The binder covers a largely helical surface on a stress-response A/B barrel domain-containing protein from Mycobacteriaceae. Arginines and acidic residues lie here among polar amides and nonpolar side chains, with strand and loop residues alongside. All structures and binding outcomes here are computed, not measured.

Target: MPFTHIVMFKWKDESFAGQPVADALQAVVATVDGVQSYVCGPDINFSPGSVDFAVVGTFDDRDSFVAYRDHPEHQRIINEMIVPNLDTRTVAQLES

Starting nanobody: EVQLVESGGGLVQAGGSLRLSCVASGITIDSYFLAWYRQPPGNERDWVATIYSGNTFYADSVKGRFTVSRDNAKNTLYLQMNSLEPEDTATYYCWDWDNVIWGQGTLVTVSS

Modelled complex:
């Protein structure tokens, strides 16, 4: 059953550059099996008051998502790039 | 209701040690991502340490001095703090990434 993971971030400092985070995440996704689609990046601020960064990934199943989640490079990105700069995180997870 | 309760804070002299505990109530702690944060007086909340799927990560300012661990049988997250410095003075919070909840915090004061 396809598993969709949605997460949104707001940064502590609005000037924090999210593009390097997006690039690093895409590099991990390129090495992981079971990814159906994956979009991430800095919010374009089309609607005022939107978040700073978003990720939408759809995986073949829960196990494919967990393999991505626990990938050593994903863990490094979370703890070295995201967590030190993070103000808020909002998440939703769906199955279809 | 899920609650996280920090304890073990107190007044300690520079060079001393403390062990903080964070006990979950209402559920078993089984999240893949648990963290310690601290908020120095008058400052933003700063990340301290993480347990992520069995791996540990530390802020540069605490590496080699602090150790994060968990005991699933006791439903508890720990922070062992050694070689404490006045700059470590803060309210310490535990945090569960997936459940997005904070504890009430425990105050650590390090005197010179």
């Amino acid at each position: 059953m396809p598993f969709t993971h949605i997460v949104m971030f707001k940064w502590k400092d609005e000037s924090f550059a999210g593009q390097p985070v997006a690039d690093a995440l895409q590099a991990v996704v390129a090495t992981v099996d079971g990814v159906q689609s994956y979009v991430c990046g800095p919010d374009i601020n089309f609607s005022p008051g939107s978040v700073d960064f978003a990720v939408v990934g759809t995986f073949d199943d829960r196990d494919s998502f967990v393999a991505y989640r626990d990938h050593p490079e994903h863990q490094r990105i979370i703890n070295e790039m995201i967590v030190p700069n993070l103000d808020t995180r909002t998440v939703a997870q769906l199955e279809s | 209701e899920v609650q996280l309760v920090e304890s073990g804070g107190g007044l300690v002299q520079a060079g001393g040690s403390l062990r903080l505990s964070c006990v979950a109530s209402g559920i078993t702690i089984d999240s893949y991502f648990l963290a310690w944060y601290r908020q120095p007086p008058g400052n933003e909340r700063d990340w301290v340490a993480t347990i992520y799927s069995g791996n540990t990560f530390y802020a540069d300012s605490v590496k080699g001095r602090f150790t994060v661990s968990r005991d699933n049988a006791k439903n508890t997250l720990y922070l062992q703090m050694n070689s404490l410095e006045p700059e470590d003075t803060a309210t310490y919070y535990c945090w569960d990434w997936d459940n997005v909840i904070w504890g009430q915090g425990t105050l650590v004061t390090v005197s010179s």

Numbering is sequential along each chain, not by an antibody scheme. Substitutions are always in the binder, and the parent is the best design so far.

## Design 1

Should Y32->R, F33->I, Y52->D and F57->M together be expected to gain binding?

Result: No, predicted binding falls sharply, with no reliable pose. In the parent, these aromatics rest against target R69, Q75, I78 and V83, and binder Y52 hydrogen-bonds to target H74 and the R69 backbone. Losing so much ring surface may be the cause, but no substitution is isolated.

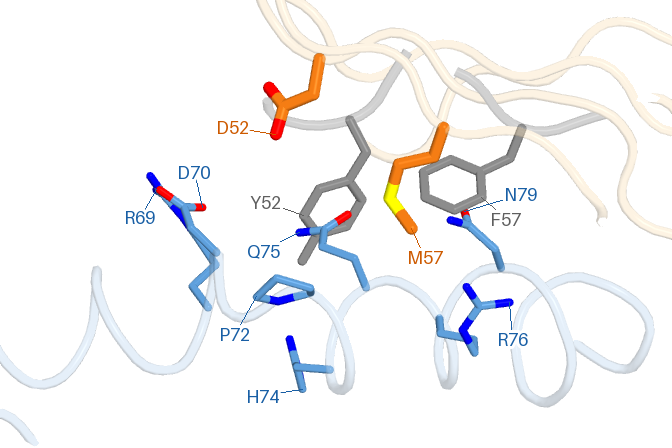
Y52->D and F57->M near target R69, H74 and Q75, with old side chains gray, new ones orange and target residues blue. Throughout, dashed lines are the polar contacts of just the one model drawn; a bond that most other predictions lack is treated as absent in the text.

## Design 2

Do T50->I, F57->R, D98->Y and V100->L favour or disfavour predicted binding?

Result: They strongly disfavour it, leaving the placement uncertain. Isoleucine cannot keep binder T50's hydrogen bond to target N79, nor tyrosine binder D98's salt bridge to target R89. Either loss, or the other changes, could contribute.

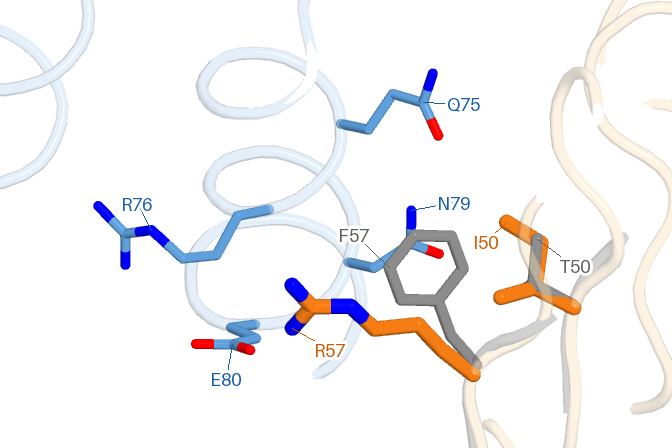
F57->R and T50->I, overlaid on the parent's pose, near target Q75, R76 and N79.

## Design 3

Say whether W97->N hurts or helps modelled binding.

Result: Neither. In CDR3, tryptophan packs against target F9, L86 and R89, whereas asparagine only hydrogen-bonds to R89. The large ring appears dispensable in this parent.

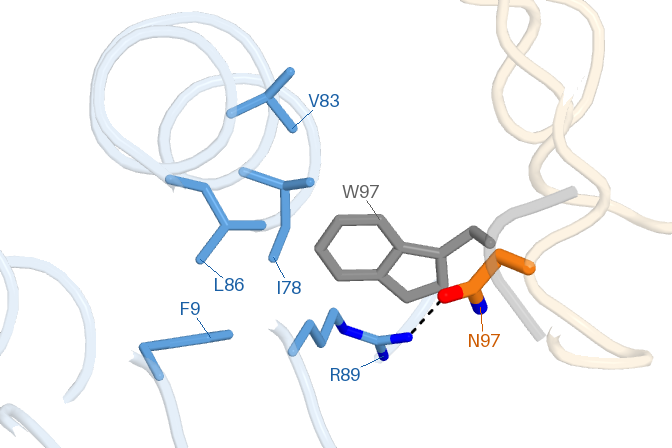
W97->N near target F9, L86 and R89.

## Design 4

Is predicted binding preserved, improved or reduced following F57->K?

Result: Greatly reduced, and no dependable pose emerges. This CDR2 phenylalanine lies against target Q75 and N79. Lysine lacks its flat face and brings positive charge near target R76, so shape or charge could be responsible.

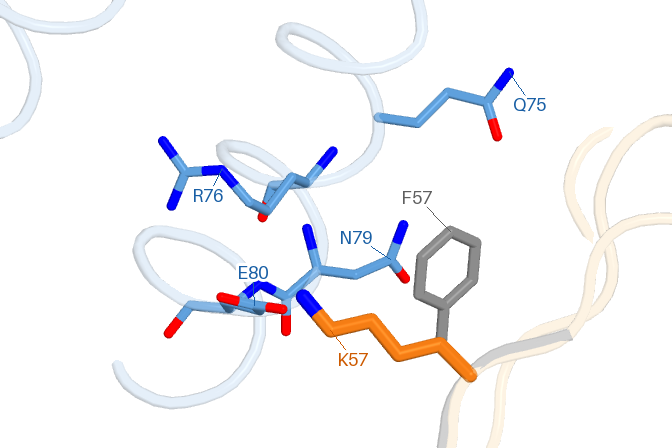
F57->K, overlaid on the parent's pose, near target Q75, R76 and N79.

## Design 5

With F57->W and W97->L, is the binder predicted to hold on as well as before?

Result: Yes, and far better; this becomes the parent. Binder W57 packs against target D70 and Q75 and hydrogen-bonds to the D70 backbone, which phenylalanine's ring cannot do. The smaller L97 keeps contact with target R89.

The pose also shifts: binder F33 and Y37 gain contact with target N79, while binder R45 and D46 release target K12. Neither substitution can be credited alone.

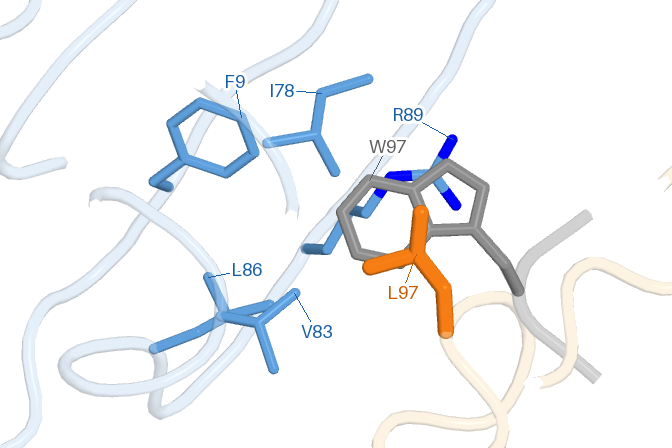
W97->L near target F9, L86 and R89.

## Design 6

Would W57->D and L97->A help or hurt the modelled interaction?

Result: Hurt, badly. Binder D57 forms a salt bridge with target R76 but gives up tryptophan's contacts with D70 and Q75. A97 trades packing on target R89 for a backbone hydrogen bond. The new polar contacts apparently cannot replace what is lost.

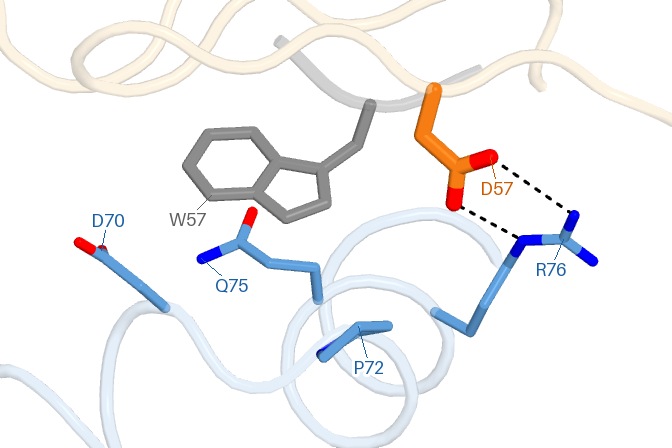
W57->D near target D70, Q75 and R76.

## Design 7

Should F33->I, T50->Y, L97->H and D98->T be expected to make a gain-of-binding variant?

Result: No, it is predicted to lose heavily, and its position is unresolved. The parent uses these residues against target I78, N79 and R89. A bulky tyrosine may not fit where threonine hydrogen-bonds to N79, though this is untested alone.

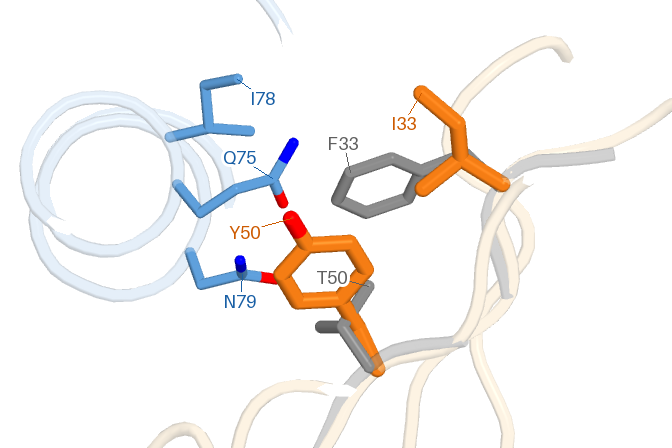
T50->Y and F33->I, overlaid on the parent's pose, near target Q75, I78 and N79.

## Design 8

Does F33->Q favour or disfavour computed binding?

Result: Favours it, and it is carried forward. This CDR1 position exchanges packing on target I78 and N79 for a hydrogen bond to Q75, while binder L97 now reaches I78. An amide seems to suit the helix's polar edge better than a ring.

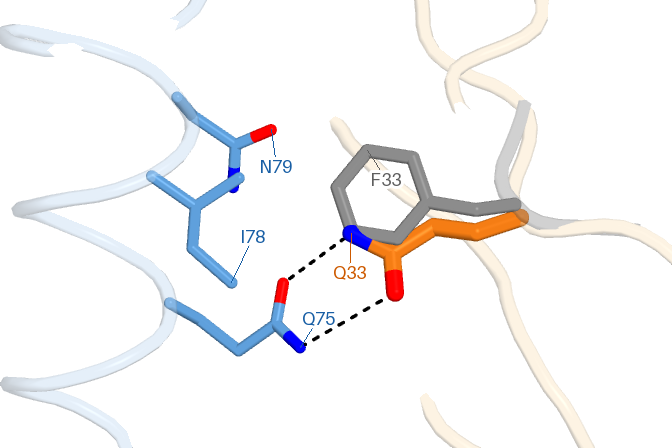
F33->Q near target Q75, I78 and N79.

## Design 9

Say whether Y52->R, S53->G, G54->S and D98->E hurt or help predicted binding.

Result: They help, giving a new parent. Binder R52 packs on target R69 as tyrosine did, despite their like charges. G53 and S54 make no lasting contact, and E98 only grazes target R89, where aspartate formed a salt bridge. The contacts do not explain the gain.

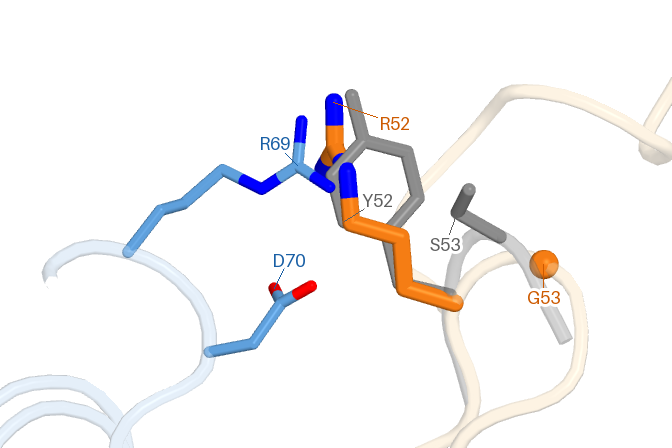
Y52->R and S53->G near target R69 and D70.

## Design 10

Is modelled binding preserved, improved or reduced following R52->G and S54->G?

Result: Reduced. Position 52 loses touch with target R69, although binder Y32 picks it up, and position 54 remains out of contact. Lost packing, or a floppier glycine-rich CDR2, may outweigh the relief of charge repulsion.

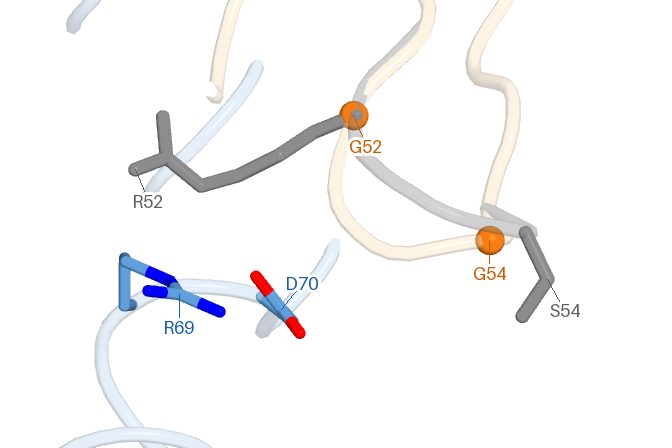
R52->G and S54->G near target R69 and D70.

## Design 11

With Q33->W, R52->S, L97->W and E98->D, is the binder expected to hold on as well?

Result: No, far less well. Both tryptophans pack widely, W33 against target R69, Q75 and I78, and W97 against the nonpolar patch around F9 and V83. Yet S52 leaves target R69, binder Q33's hydrogen bond is gone, and so are the links from binder W57 to the target D70 backbone and binder D60 to target R76. Added bulk may displace useful contacts.

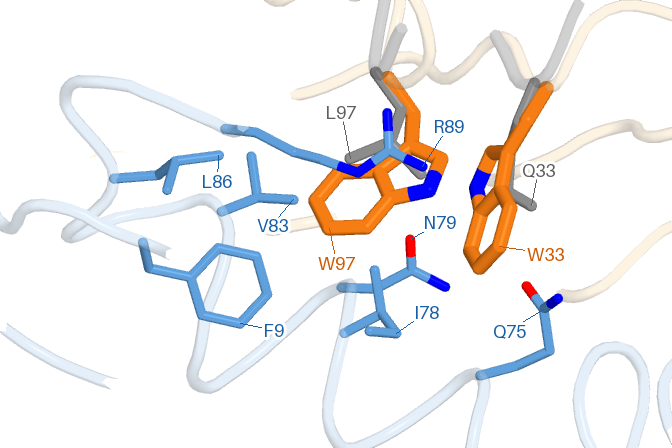
L97->W and Q33->W near target F9, Q75, I78 and V83.

## Design 12

Would L97->G and E98->P help or hurt the predicted interaction?

Result: Hurt, severely. Leucine's packing on target I78 and R89 disappears, P98 makes no stable contact, and binder W95 leaves target L86. Glycine and proline may also reshape CDR3.

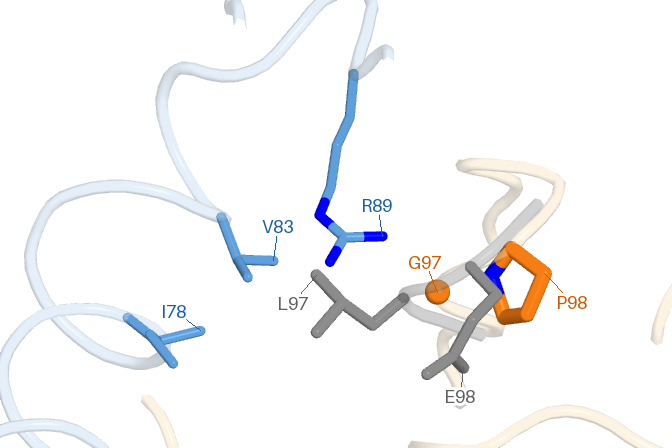
L97->G and E98->P near target I78, V83 and R89.

## Design 13

Should Q33->M, W57->R, W95->L and V100->I be expected to gain binding?

Result: No, the predicted loss is large, with no trustworthy pose. The changes remove side chains that hydrogen-bond to target Q75 and D70, and alter those covering V83 and L86. The blame cannot be apportioned.

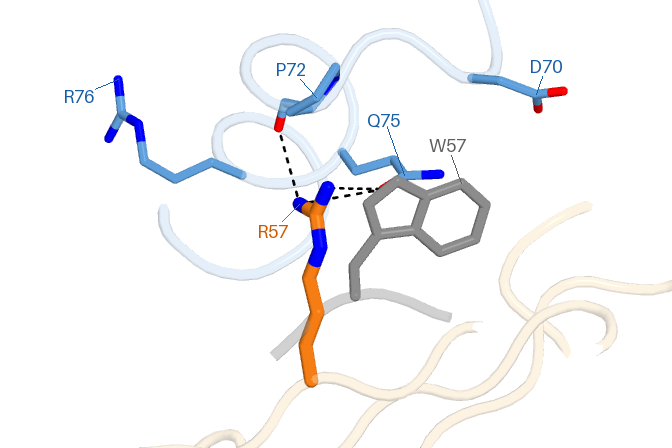
W57->R near target D70, Q75 and R76.

## Design 14

Do R52->H and W57->L favour or disfavour modelled binding?

Result: They strongly disfavour it. Binder H52 keeps packing on target R69 and adds a hydrogen bond to D70, while L57 retains Q75 but loses D70. The missing tryptophan is the likelier cause.

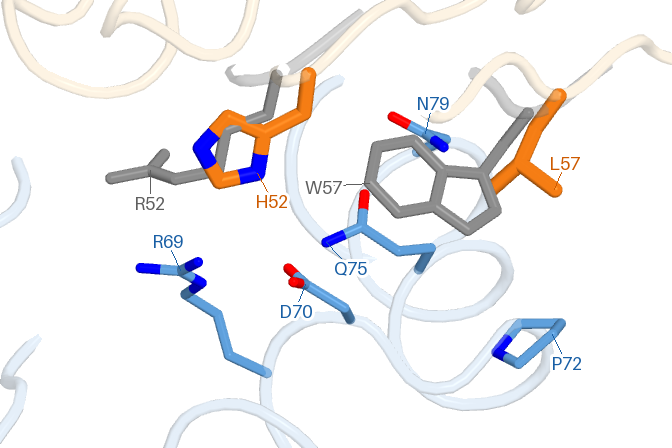
W57->L and R52->H near target R69, D70 and Q75.

## Design 15

Say whether W57->D and E98->N hurt or help computed binding.

Result: They hurt greatly. Neither new residue holds a contact, and binder R52, D60 and L97 lose target R69, R76 and I78 respectively. Since E98 scarcely met the target, this again suggests that W57 anchors the interface.

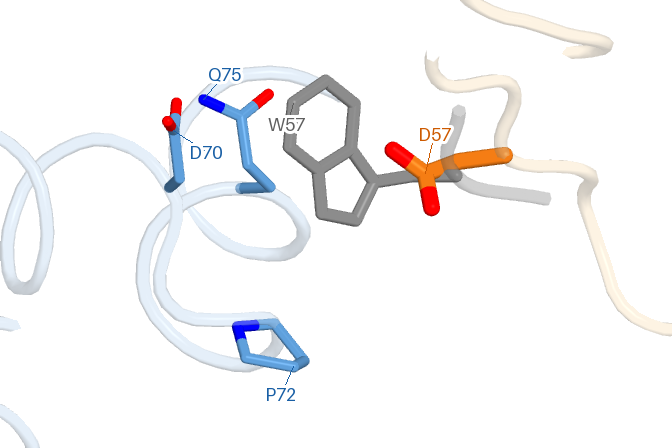
W57->D near target D70, P72 and Q75.

## Design 16

Is predicted binding preserved, improved or reduced following R52->Q, L97->M, E98->F and V100->Y?

Result: Sharply reduced, with no convincing placement. The parent's L97 and V100 sit against target I78, R89 and L86. New rings might crowd this area, but without a pose that remains conjecture.

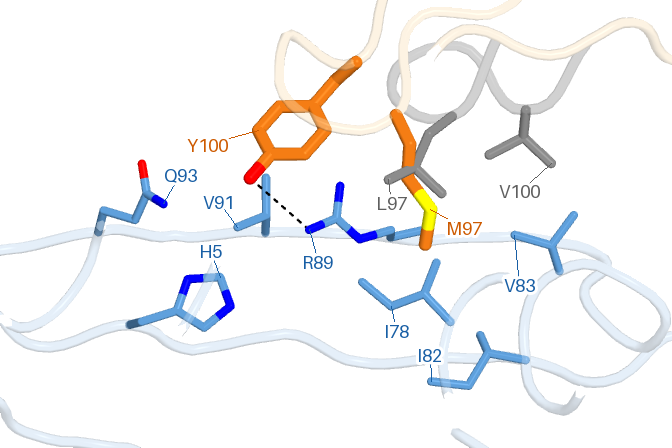
L97->M and V100->Y near target I78, V83 and R89.

## Design 17

With R52->F and L97->Y, is the binder predicted to hold on as well as before?

Result: No, less well. Binder F52 packs on target R69 without charge repulsion, and Y97 adds target V83 and L86 to leucine's contacts. These apparent gains leave the decline unexplained.

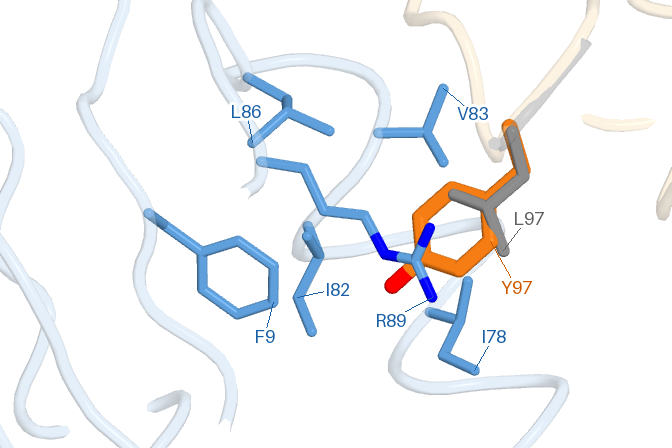
L97->Y near target I78, V83, L86 and R89.

## What this target wants

Design 9 is the best overall, predicted to bind far better than the start, with a confidently modelled interface. It carries F33->Q, Y52->R, S53->G, G54->S, F57->W, W97->L and D98->E.

Final sequence: EVQLVESGGGLVQAGGSLRLSCVASGITIDSYQLAWYRQPPGNERDWVATIRGSNTWYADSVKGRFTVSRDNAKNTLYLQMNSLEPEDTATYYCWDLENVIWGQGTLVTVSS

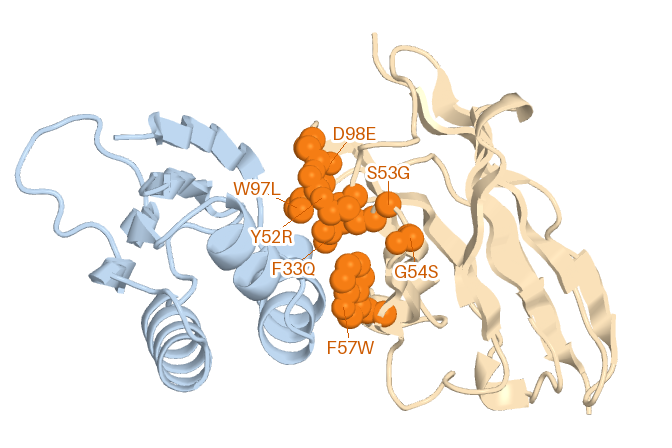
The final complex, with the target pale blue, the binder pale orange and side chains that differ from the start as orange spheres.

Along the helix, the predictions favour tryptophan at binder position 57, covering target D70 and Q75 and bonding to the backbone. They also favour glutamine at 33, hydrogen-bonding to Q75. Binder Y37, W47 and T50 meet target N79, binder N55 bonds to target D70, and binder D60 pairs with target R76. At 52, arginine against target R69 is tolerated despite its charge.

Around target I78, V83, L86 and R89, the preferred design offers nonpolar side chains: W95, V100, W102 and a medium-sized leucine at 97. The salt bridge from binder position 98 appears dispensable.

The predictions argue against charged or aliphatic residues at 57 and, less certainly because the changes came in groups, against bulk at 50 or very small or aromatic replacements for L97. More contact alone does not ensure better predicted binding.